# Substitutions in a nanobody against a Microviridae nonstructural protein

The target is a nonstructural protein from Microviridae sp., possibly a single domain of it: MKHQVLSVYDSKAKAFAQPFFTANREIALRAFAAAVNDRELLVGKFPQDYTLYLLGEFDDELGGINMLPQPENLGLAANFKTE

The starting binder is a nanobody (VHH): QVQLVETGGGLVQPGGSLKLSCAASGSTLSLFINGWYRQAPGKQRELVATMFSDSSTYSEDSVKGRFTISRDNAKNTVYLQMNSLKPEDTAVYYCNALDLRRLFANYWGQGTQVTVSS

Predicted structure:
């Protein structure tokens, strides 16, 4: 299986969080949107500070990580807020 | 520390049923996105079912209508009810959790074997 490799960038800390893995981009986007719309979570409290990035993929059959040439911006947390 | 422990695997005849459990410790499952995955002999690991934090669910077409993911928040446990089992469902089944509170940190169980054979 090829897992998507993602991370959340914190613009105040100027750092990427530990990477996380999902089966596909849709799960990652729904997970991020769910967290953003929860006012008890960091990305929901400060949605202007957090951005979701795709870093690459991990092949669990071959043990290889294929990094993108640059992280792909999937969106600022503020863009996932629903009113 | 978050830990996931799967139980409920075993040997079953075709058409039978099993219920897998994934008990969590160290955190509350209702704040996770939970998934069940499986890996059959000689096959790649595949997603089976997902429960999102709002309790909505998704199941892959190959198991839709036969497998149901559910959660018991009081027991901090996620389940996979597997009905109408077929030999092609034979696999190691893994529980996964994506922790929304820790910027989506991943946790995996060690897996439980399900064998469907006559």
């Amino acid at each position: 299986m090829k897992h998507q490799v993602l991370s959340v960038y914190d613009s105040k800390a100027k750092a990427f969080a530990q990477p996380f893995f999902t089966a596909n981009r849709e799960i990652a986007l729904r997970a991020f949107a769910a967290a953003v719309n929860d006012r008890e979570l960091l990305v929901g409290k400060f949605p202007q500070d957090y951005t979701l990035y795709l870093l690459g993929e991990f092949d669990d059959e071959l043990g290889g990580i294929n990094m993108l040439p640059q992280p792909e911006n999937l969106g600022l947390a503020a863009n996932f807020k629903t009113e | 520390q978050v830990q996931l422990v799967e139980t409920g695997g075993g040997l079953v005849q075709p058409g039978g049923s099993l219920k897998l459990s994934c008990a969590a410790s160290g955190s509350t499952l209702s704040l996770f996105i939970n998934g069940w995955y499986r890996q059959a002999p000689g096959k790649q690991r595949e997603l089976v079912a997902t429960m999102f934090s709002d309790s909505s669910t998704y199941s892959e077409d190959s198991v839709k209508g036969r497998f149901t993911i559910s959660r018991d928040n009081a027991k901090n446990t996620v389940y996979l009810q597997m009905n109408s089992l077929k030999p092609e469902d034979t696999a190691v089944y893994y529980c996964n959790a994506l922790d929304l509170r820790r910027l989506f940190a991943n946790y995996w169980g060690q897996g439980t074997q399900v064998t469907v054979s006559s």

The site combines a helical surface of the target, including Ile27, Arg30, Ala31, Phe32 and Ala35, with strand residues such as Val8, Phe20 and Phe21 and with neighbouring loops. It is largely nonpolar, with a few charged side chains. Residues are numbered sequentially along each chain, not by an antibody scheme.

Every structure and outcome here is computed, and none has been measured. Each round makes a substitution in the parent, meaning the best design so far, and compares the variant with it.

## Round 1: I33R

Binder Ile33, in CDR1, rests against target Ala31. Does the I33R variant weaken or strengthen the association of the binder with the target?

Prediction: It weakens it. The variant cannot be placed reliably on the target, and Ile33 stays. A long, charged arginine is probably a poor partner for the small methyl group of an alanine.

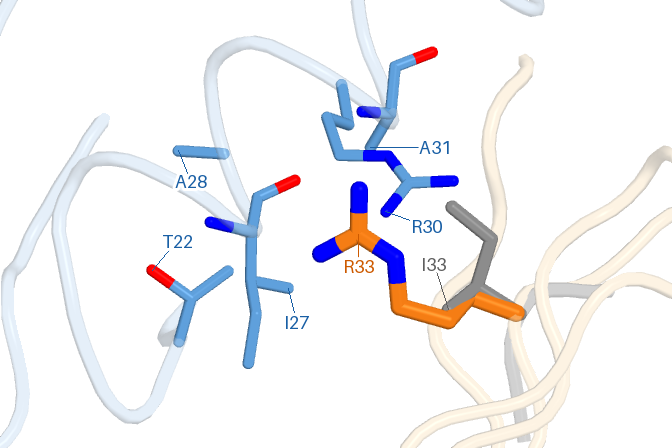
I33R laid onto the parent's pose, with the old side chain in gray, the new one in orange, and target Thr22, Ile27, Ala28, Arg30 and Ala31 in blue. Here and below, any dashes link polar atoms that lie close in one sampled model; a bond that most other predictions lack is treated as absent in the text.

## Round 2: F52E

Binder Phe52, in CDR2, lies against target Arg30. What does F52E do to the interaction with the target?

Prediction: It loosens the interaction, so Phe52 is kept. Glutamate could in principle pair with arginine, but no dependable binding geometry emerges. The broad face of a ring may suit Arg30 better than an opposite charge does.

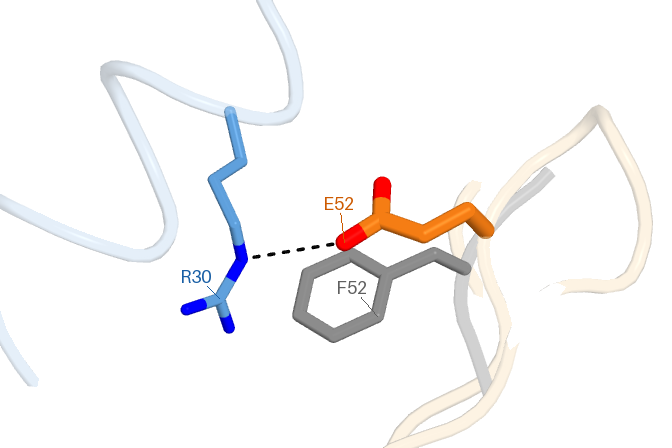
F52E beside target Arg30.

## Round 3: I33L

Binder Ile33, which touches target Ala31, is exchanged for its isomer. Is binding preserved, improved, or reduced following I33L?

Prediction: Reduced. The variant's position on the target is uncertain, and the parent stands. Leucine is about as large and hydrophobic as isoleucine but branches farther from the backbone, which suggests that shape matters here.

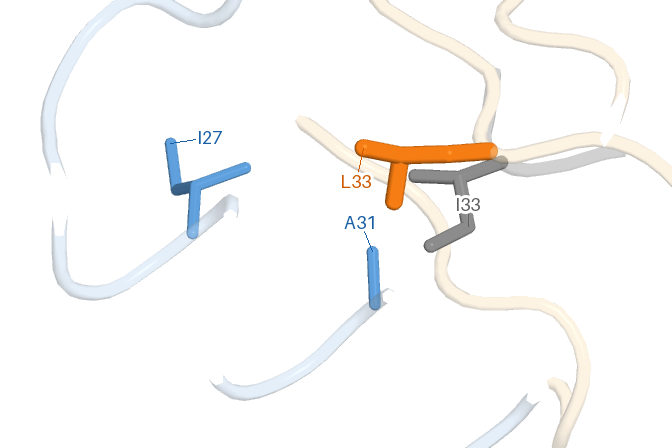
I33L with target Ile27 and Ala31.

## Round 4: F52L

Leucine replaces the ring of binder Phe52, next to target Arg30. Does F52L bring about stronger binding than that of the parent?

Prediction: No, binding weakens. The modelled complex is too uncertain to show contacts, and the substitution is dropped. Hydrophobic character alone seems insufficient to replace the flat ring.

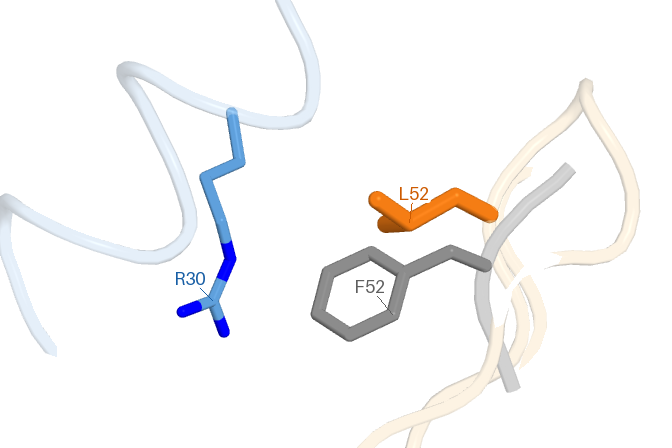
F52L beside target Arg30.

## Round 5: F52W

Binder Phe52, still against target Arg30, gives way to a larger aromatic residue. Does F52W weaken or strengthen the association?

Prediction: It weakens it. No trustworthy pose is found, and Phe52 remains. Tryptophan often stacks well on arginine, but its fused rings may be too bulky for this spot.

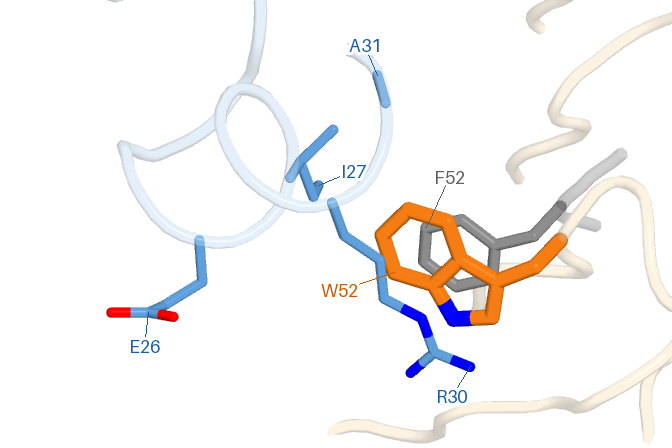
F52W among target Glu26, Ile27, Arg30 and Ala31.

## Round 6: N106Q

Binder Asn106, in CDR3, leans on target Phe21 and hydrogen-bonds to its backbone. What does N106Q do to the interaction?

Prediction: It tightens the interaction, and the variant becomes the parent. Gln106 makes the same kinds of contact with Phe21, while binder Leu100 loses touch with target Ala31. These contacts do not explain the gain, though an extra methylene might let the amide reach the target's strand with less strain.

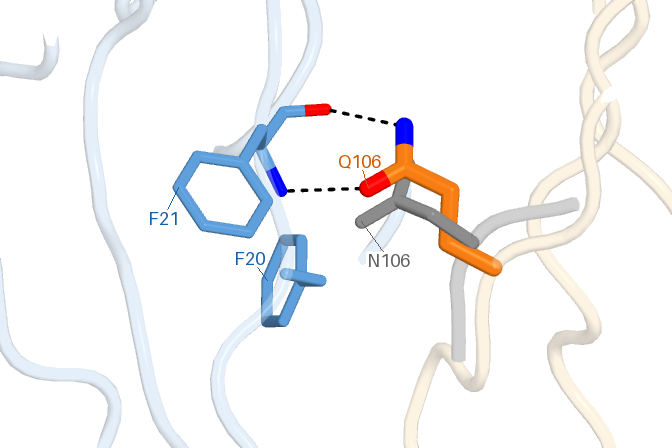
N106Q with target Phe20 and Phe21.

## Round 7: L103I

Binder Leu103, in CDR3, sits against target Ala17 and Tyr50. Is binding preserved, improved, or reduced following L103I?

Prediction: Greatly reduced. The variant has no reliable placement, and Leu103 is retained. Since size and hydrophobicity hardly change, the likely cause is shape: a branch next to the backbone could disturb the loop or its fit against the target.

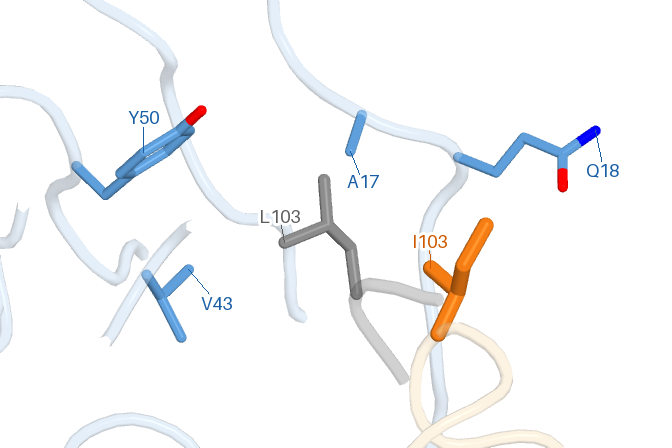
L103I with target Ala17, Gln18, Val43 and Tyr50.

## Round 8: F52I

In the current parent, binder Phe52 touches both Ile27 and Arg30 of the target. Does F52I bring about stronger binding than the parent's?

Prediction: No, binding weakens, and the parent is unchanged. Ile52 still meets Arg30 but no longer reaches Ile27. The phenyl ring appears to span these neighbouring turns of the helix in a way the shorter side chain cannot.

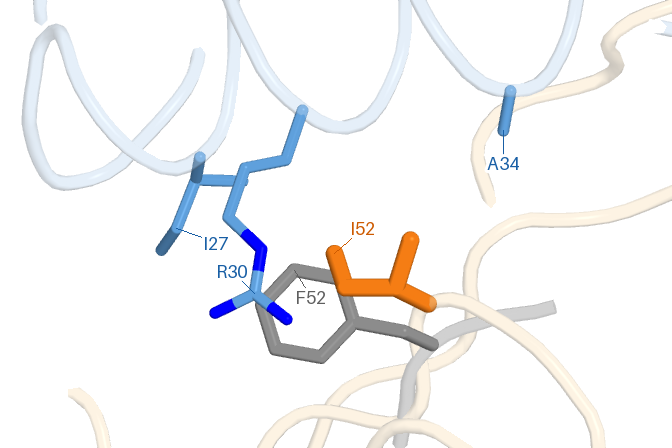
F52I with target Ile27, Arg30 and Ala34.

## Round 9: L31Y

Binder Leu31, in CDR1, only grazes target Asp38. Does the L31Y variant weaken or strengthen the association?

Prediction: It strengthens it, and the parent is now L31Y+N106Q. Tyr31 settles against target Leu41. Its longer, aromatic side chain probably covers nonpolar surface on this target loop that leucine leaves unused.

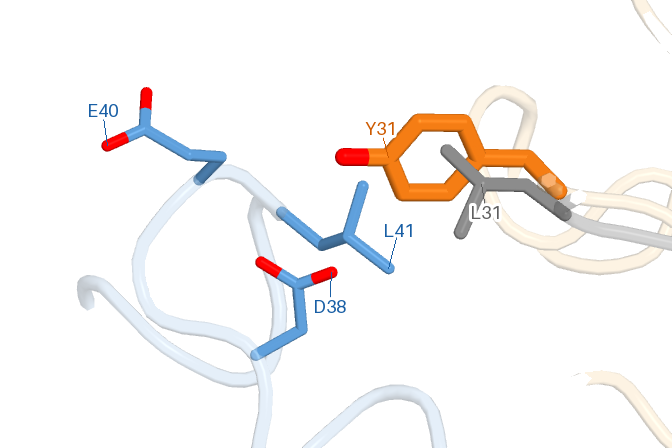
L31Y with target Asp38, Glu40 and Leu41.

## Round 10: L100F

Binder Leu100, in CDR3, contacts target Ala35. What does L100F do to the interaction?

Prediction: It loosens the interaction and is not carried forward. Phe100 spreads over target Ala31, Ala34 and Ala35. Binder Arg101 also gains a salt bridge with target Asp38, and binder Tyr37 reaches target Ala23.

In exchange, binder Tyr31, Leu47 and Leu98 lose their contacts with target Leu41, Ala23 and Phe20, respectively. The bulky ring seems to shift the binder, gaining local contact at the expense of the wider fit.

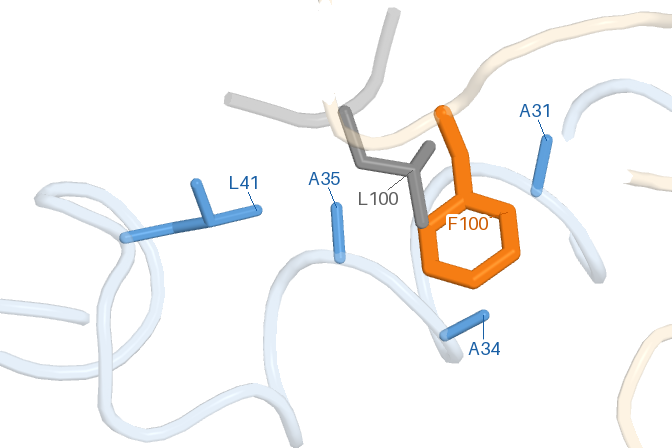
L100F with target Ala31, Ala34, Ala35 and Leu41.

## Round 11: I33V

Binder Ile33, facing target Ala31, is shortened by one carbon. Is binding preserved, improved, or reduced following I33V?

Prediction: Improved, making L31Y+I33V+N106Q the parent. Val33 keeps the contact with target Ala31, binder Phe52 now touches that alanine too, and binder Leu100 reaches target Leu41. Unlike arginine and leucine, valine retains isoleucine's branch at the beta carbon, and its smaller size may let the target helix sit closer.

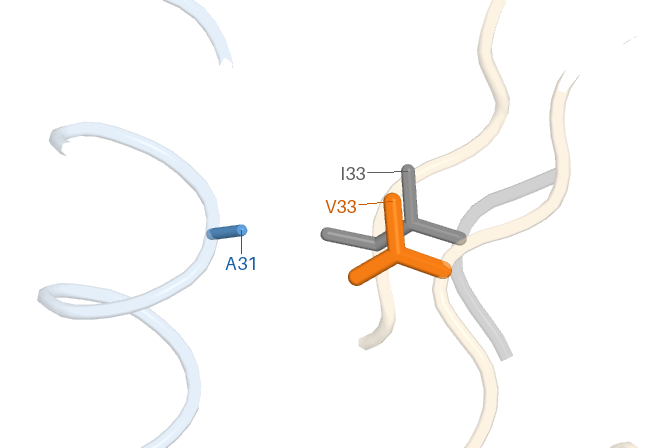
I33V beside target Ala31.

## Round 12: F52R

Binder Phe52 now lies across target Ile27, Arg30 and Ala31. Does F52R bring about stronger binding than that of the parent?

Prediction: No, binding weakens sharply. The variant cannot be positioned with any certainty, and Phe52 stays. Arginine presumably gives up the ring's fit, as the other replacements do, and adds a positive charge beside that of target Arg30.

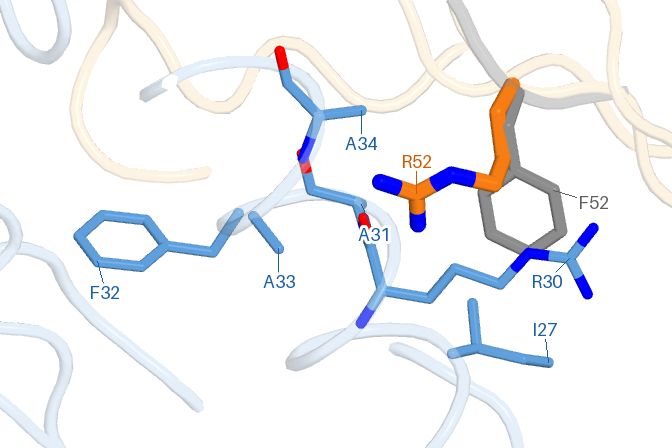
F52R laid onto the parent's pose, with target Ile27, Arg30, Ala31, Phe32, Ala33 and Ala34.

## Round 13: Q106N

Binder Gln106 touches target Phe20 and Phe21 and hydrogen-bonds to the Phe21 backbone. Does Q106N, a return to the starting residue, weaken or strengthen the association?

Prediction: It weakens it, so Gln106 is kept. Asn106 retains those contacts, but binder Phe52 loses touch with target Ala31. The result agrees with round 6, and suggests that the longer side chain can hold the strand while leaving the rest of the binder better seated.

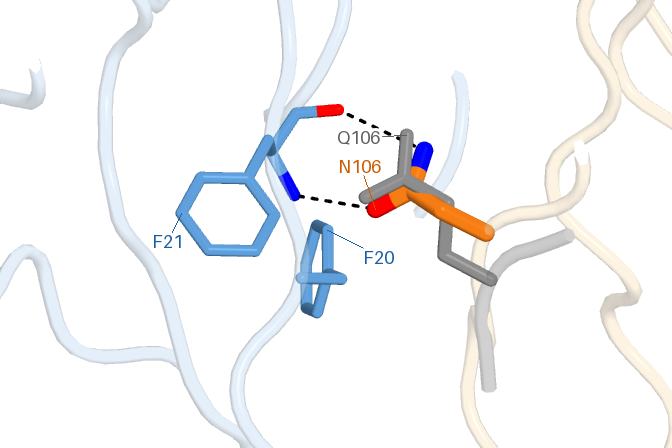
Q106N with target Phe20 and Phe21.

## Round 14: Y31F

Binder Tyr31 rests on target Glu40 and Leu41. What does removing its hydroxyl, through Y31F, do to the interaction?

Prediction: Nothing notable; the interaction holds, and the parent keeps Tyr31. Phe31 touches the same target residues. The ring, more than the hydroxyl, therefore seems to account for the advantage over leucine.

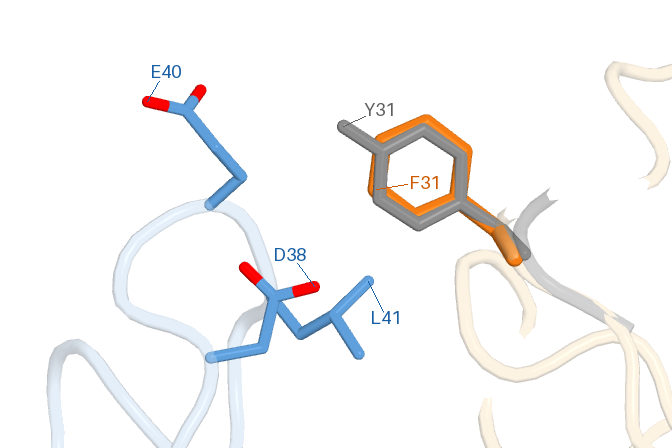
Y31F with target Asp38, Glu40 and Leu41.

## Round 15: L103D

Binder Leu103, against target Ala17 and Tyr50, becomes a short acidic residue. Is binding preserved, improved, or reduced following L103D?

Prediction: Reduced, and Leu103 stays. Asp103 trades that packing for a backbone hydrogen bond to target Gln18. Binder Phe104 gains target Ala17 but loses target Ala31 and Phe32. Binder Leu100 also leaves target Leu41, while binder Tyr58 picks up target Ile27. Taken with L103I, this suggests that leucine's particular nonpolar shape helps hold CDR3, and Phe104 with it, in place.

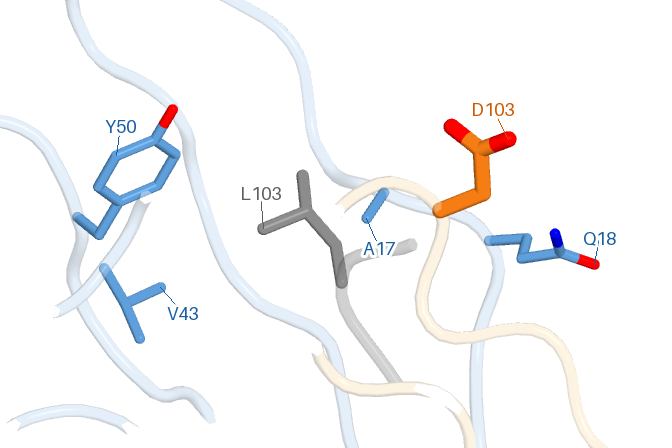
L103D with target Ala17, Gln18, Val43 and Tyr50.

## Round 16: L100G

Binder Leu100 touches target Ala35 and Leu41, and glycine removes its side chain altogether. Does L100G bring about stronger binding than the parent's?

Prediction: Yes, stronger binding results, and the substitution is kept. Gly100 only brushes target Leu41, while binder Tyr58 gains contact with target Ile27. With phenylalanine faring worse than leucine and glycine better, bulk here probably hinders the fit elsewhere. Glycine's backbone freedom may also help the loop settle.

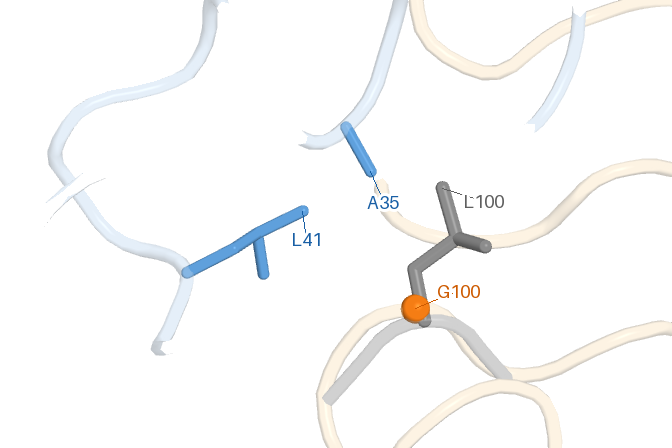
L100G with target Ala35 and Leu41.

## The resulting design

The best design overall is L31Y+I33V+L100G+N106Q: QVQLVETGGGLVQPGGSLKLSCAASGSTLSYFVNGWYRQAPGKQRELVATMFSDSSTYSEDSVKGRFTISRDNAKNTVYLQMNSLKPEDTAVYYCNALDGRRLFAQYWGQGTQVTVSS

It is predicted to bind far better than the starting nanobody, and its interface is modelled with confidence. In this model, binder Tyr31 also forms a hydrogen bond with target Glu40.

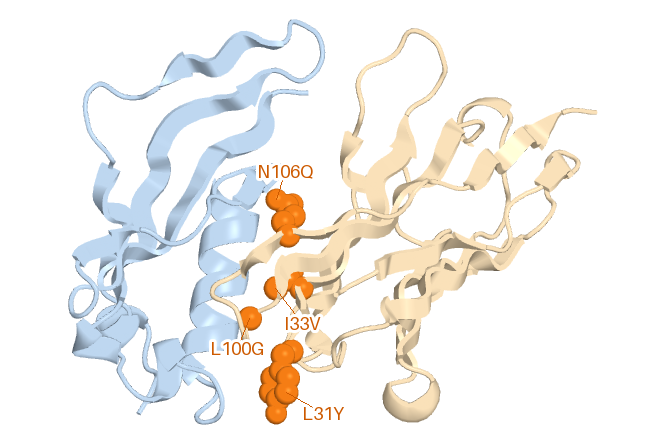
The whole final complex, with the target in pale blue, the binder in pale orange and the side chains that differ from the start as orange spheres.

## What this target wants from a binder

The predictions favor closely fitted nonpolar side chains at binder positions 52 and 103. Position 52 does best with phenylalanine, lying across target Ile27, Arg30 and Ala31, and position 103 with leucine, against target Ala17 and Tyr50. Binder Phe104 also appears central, bridging target Val8 and Phe20 in the strands and Ala31, Phe32 and Ala35 in the helix, although no round varies it. The hydrogen bonds from binder Ser56 and Thr57 to target Arg30 are likewise untested, as are the framework contacts of binder Tyr37, Gln44 and Leu47.

Around this core, the predictions favor an aromatic ring at binder position 31 to reach target Leu41, a small beta-branched valine at 33, glycine at 100, and glutamine at 106 to bond with the backbone of target Phe21.

They disfavor charged, aliphatic or oversized replacements for binder Phe52, arginine or leucine at 33, isoleucine or aspartate at 103, and added bulk at 100. On this surface, even an exchange of isomers can be costly in the models, and a side chain that touches more of the target can still spoil the overall fit.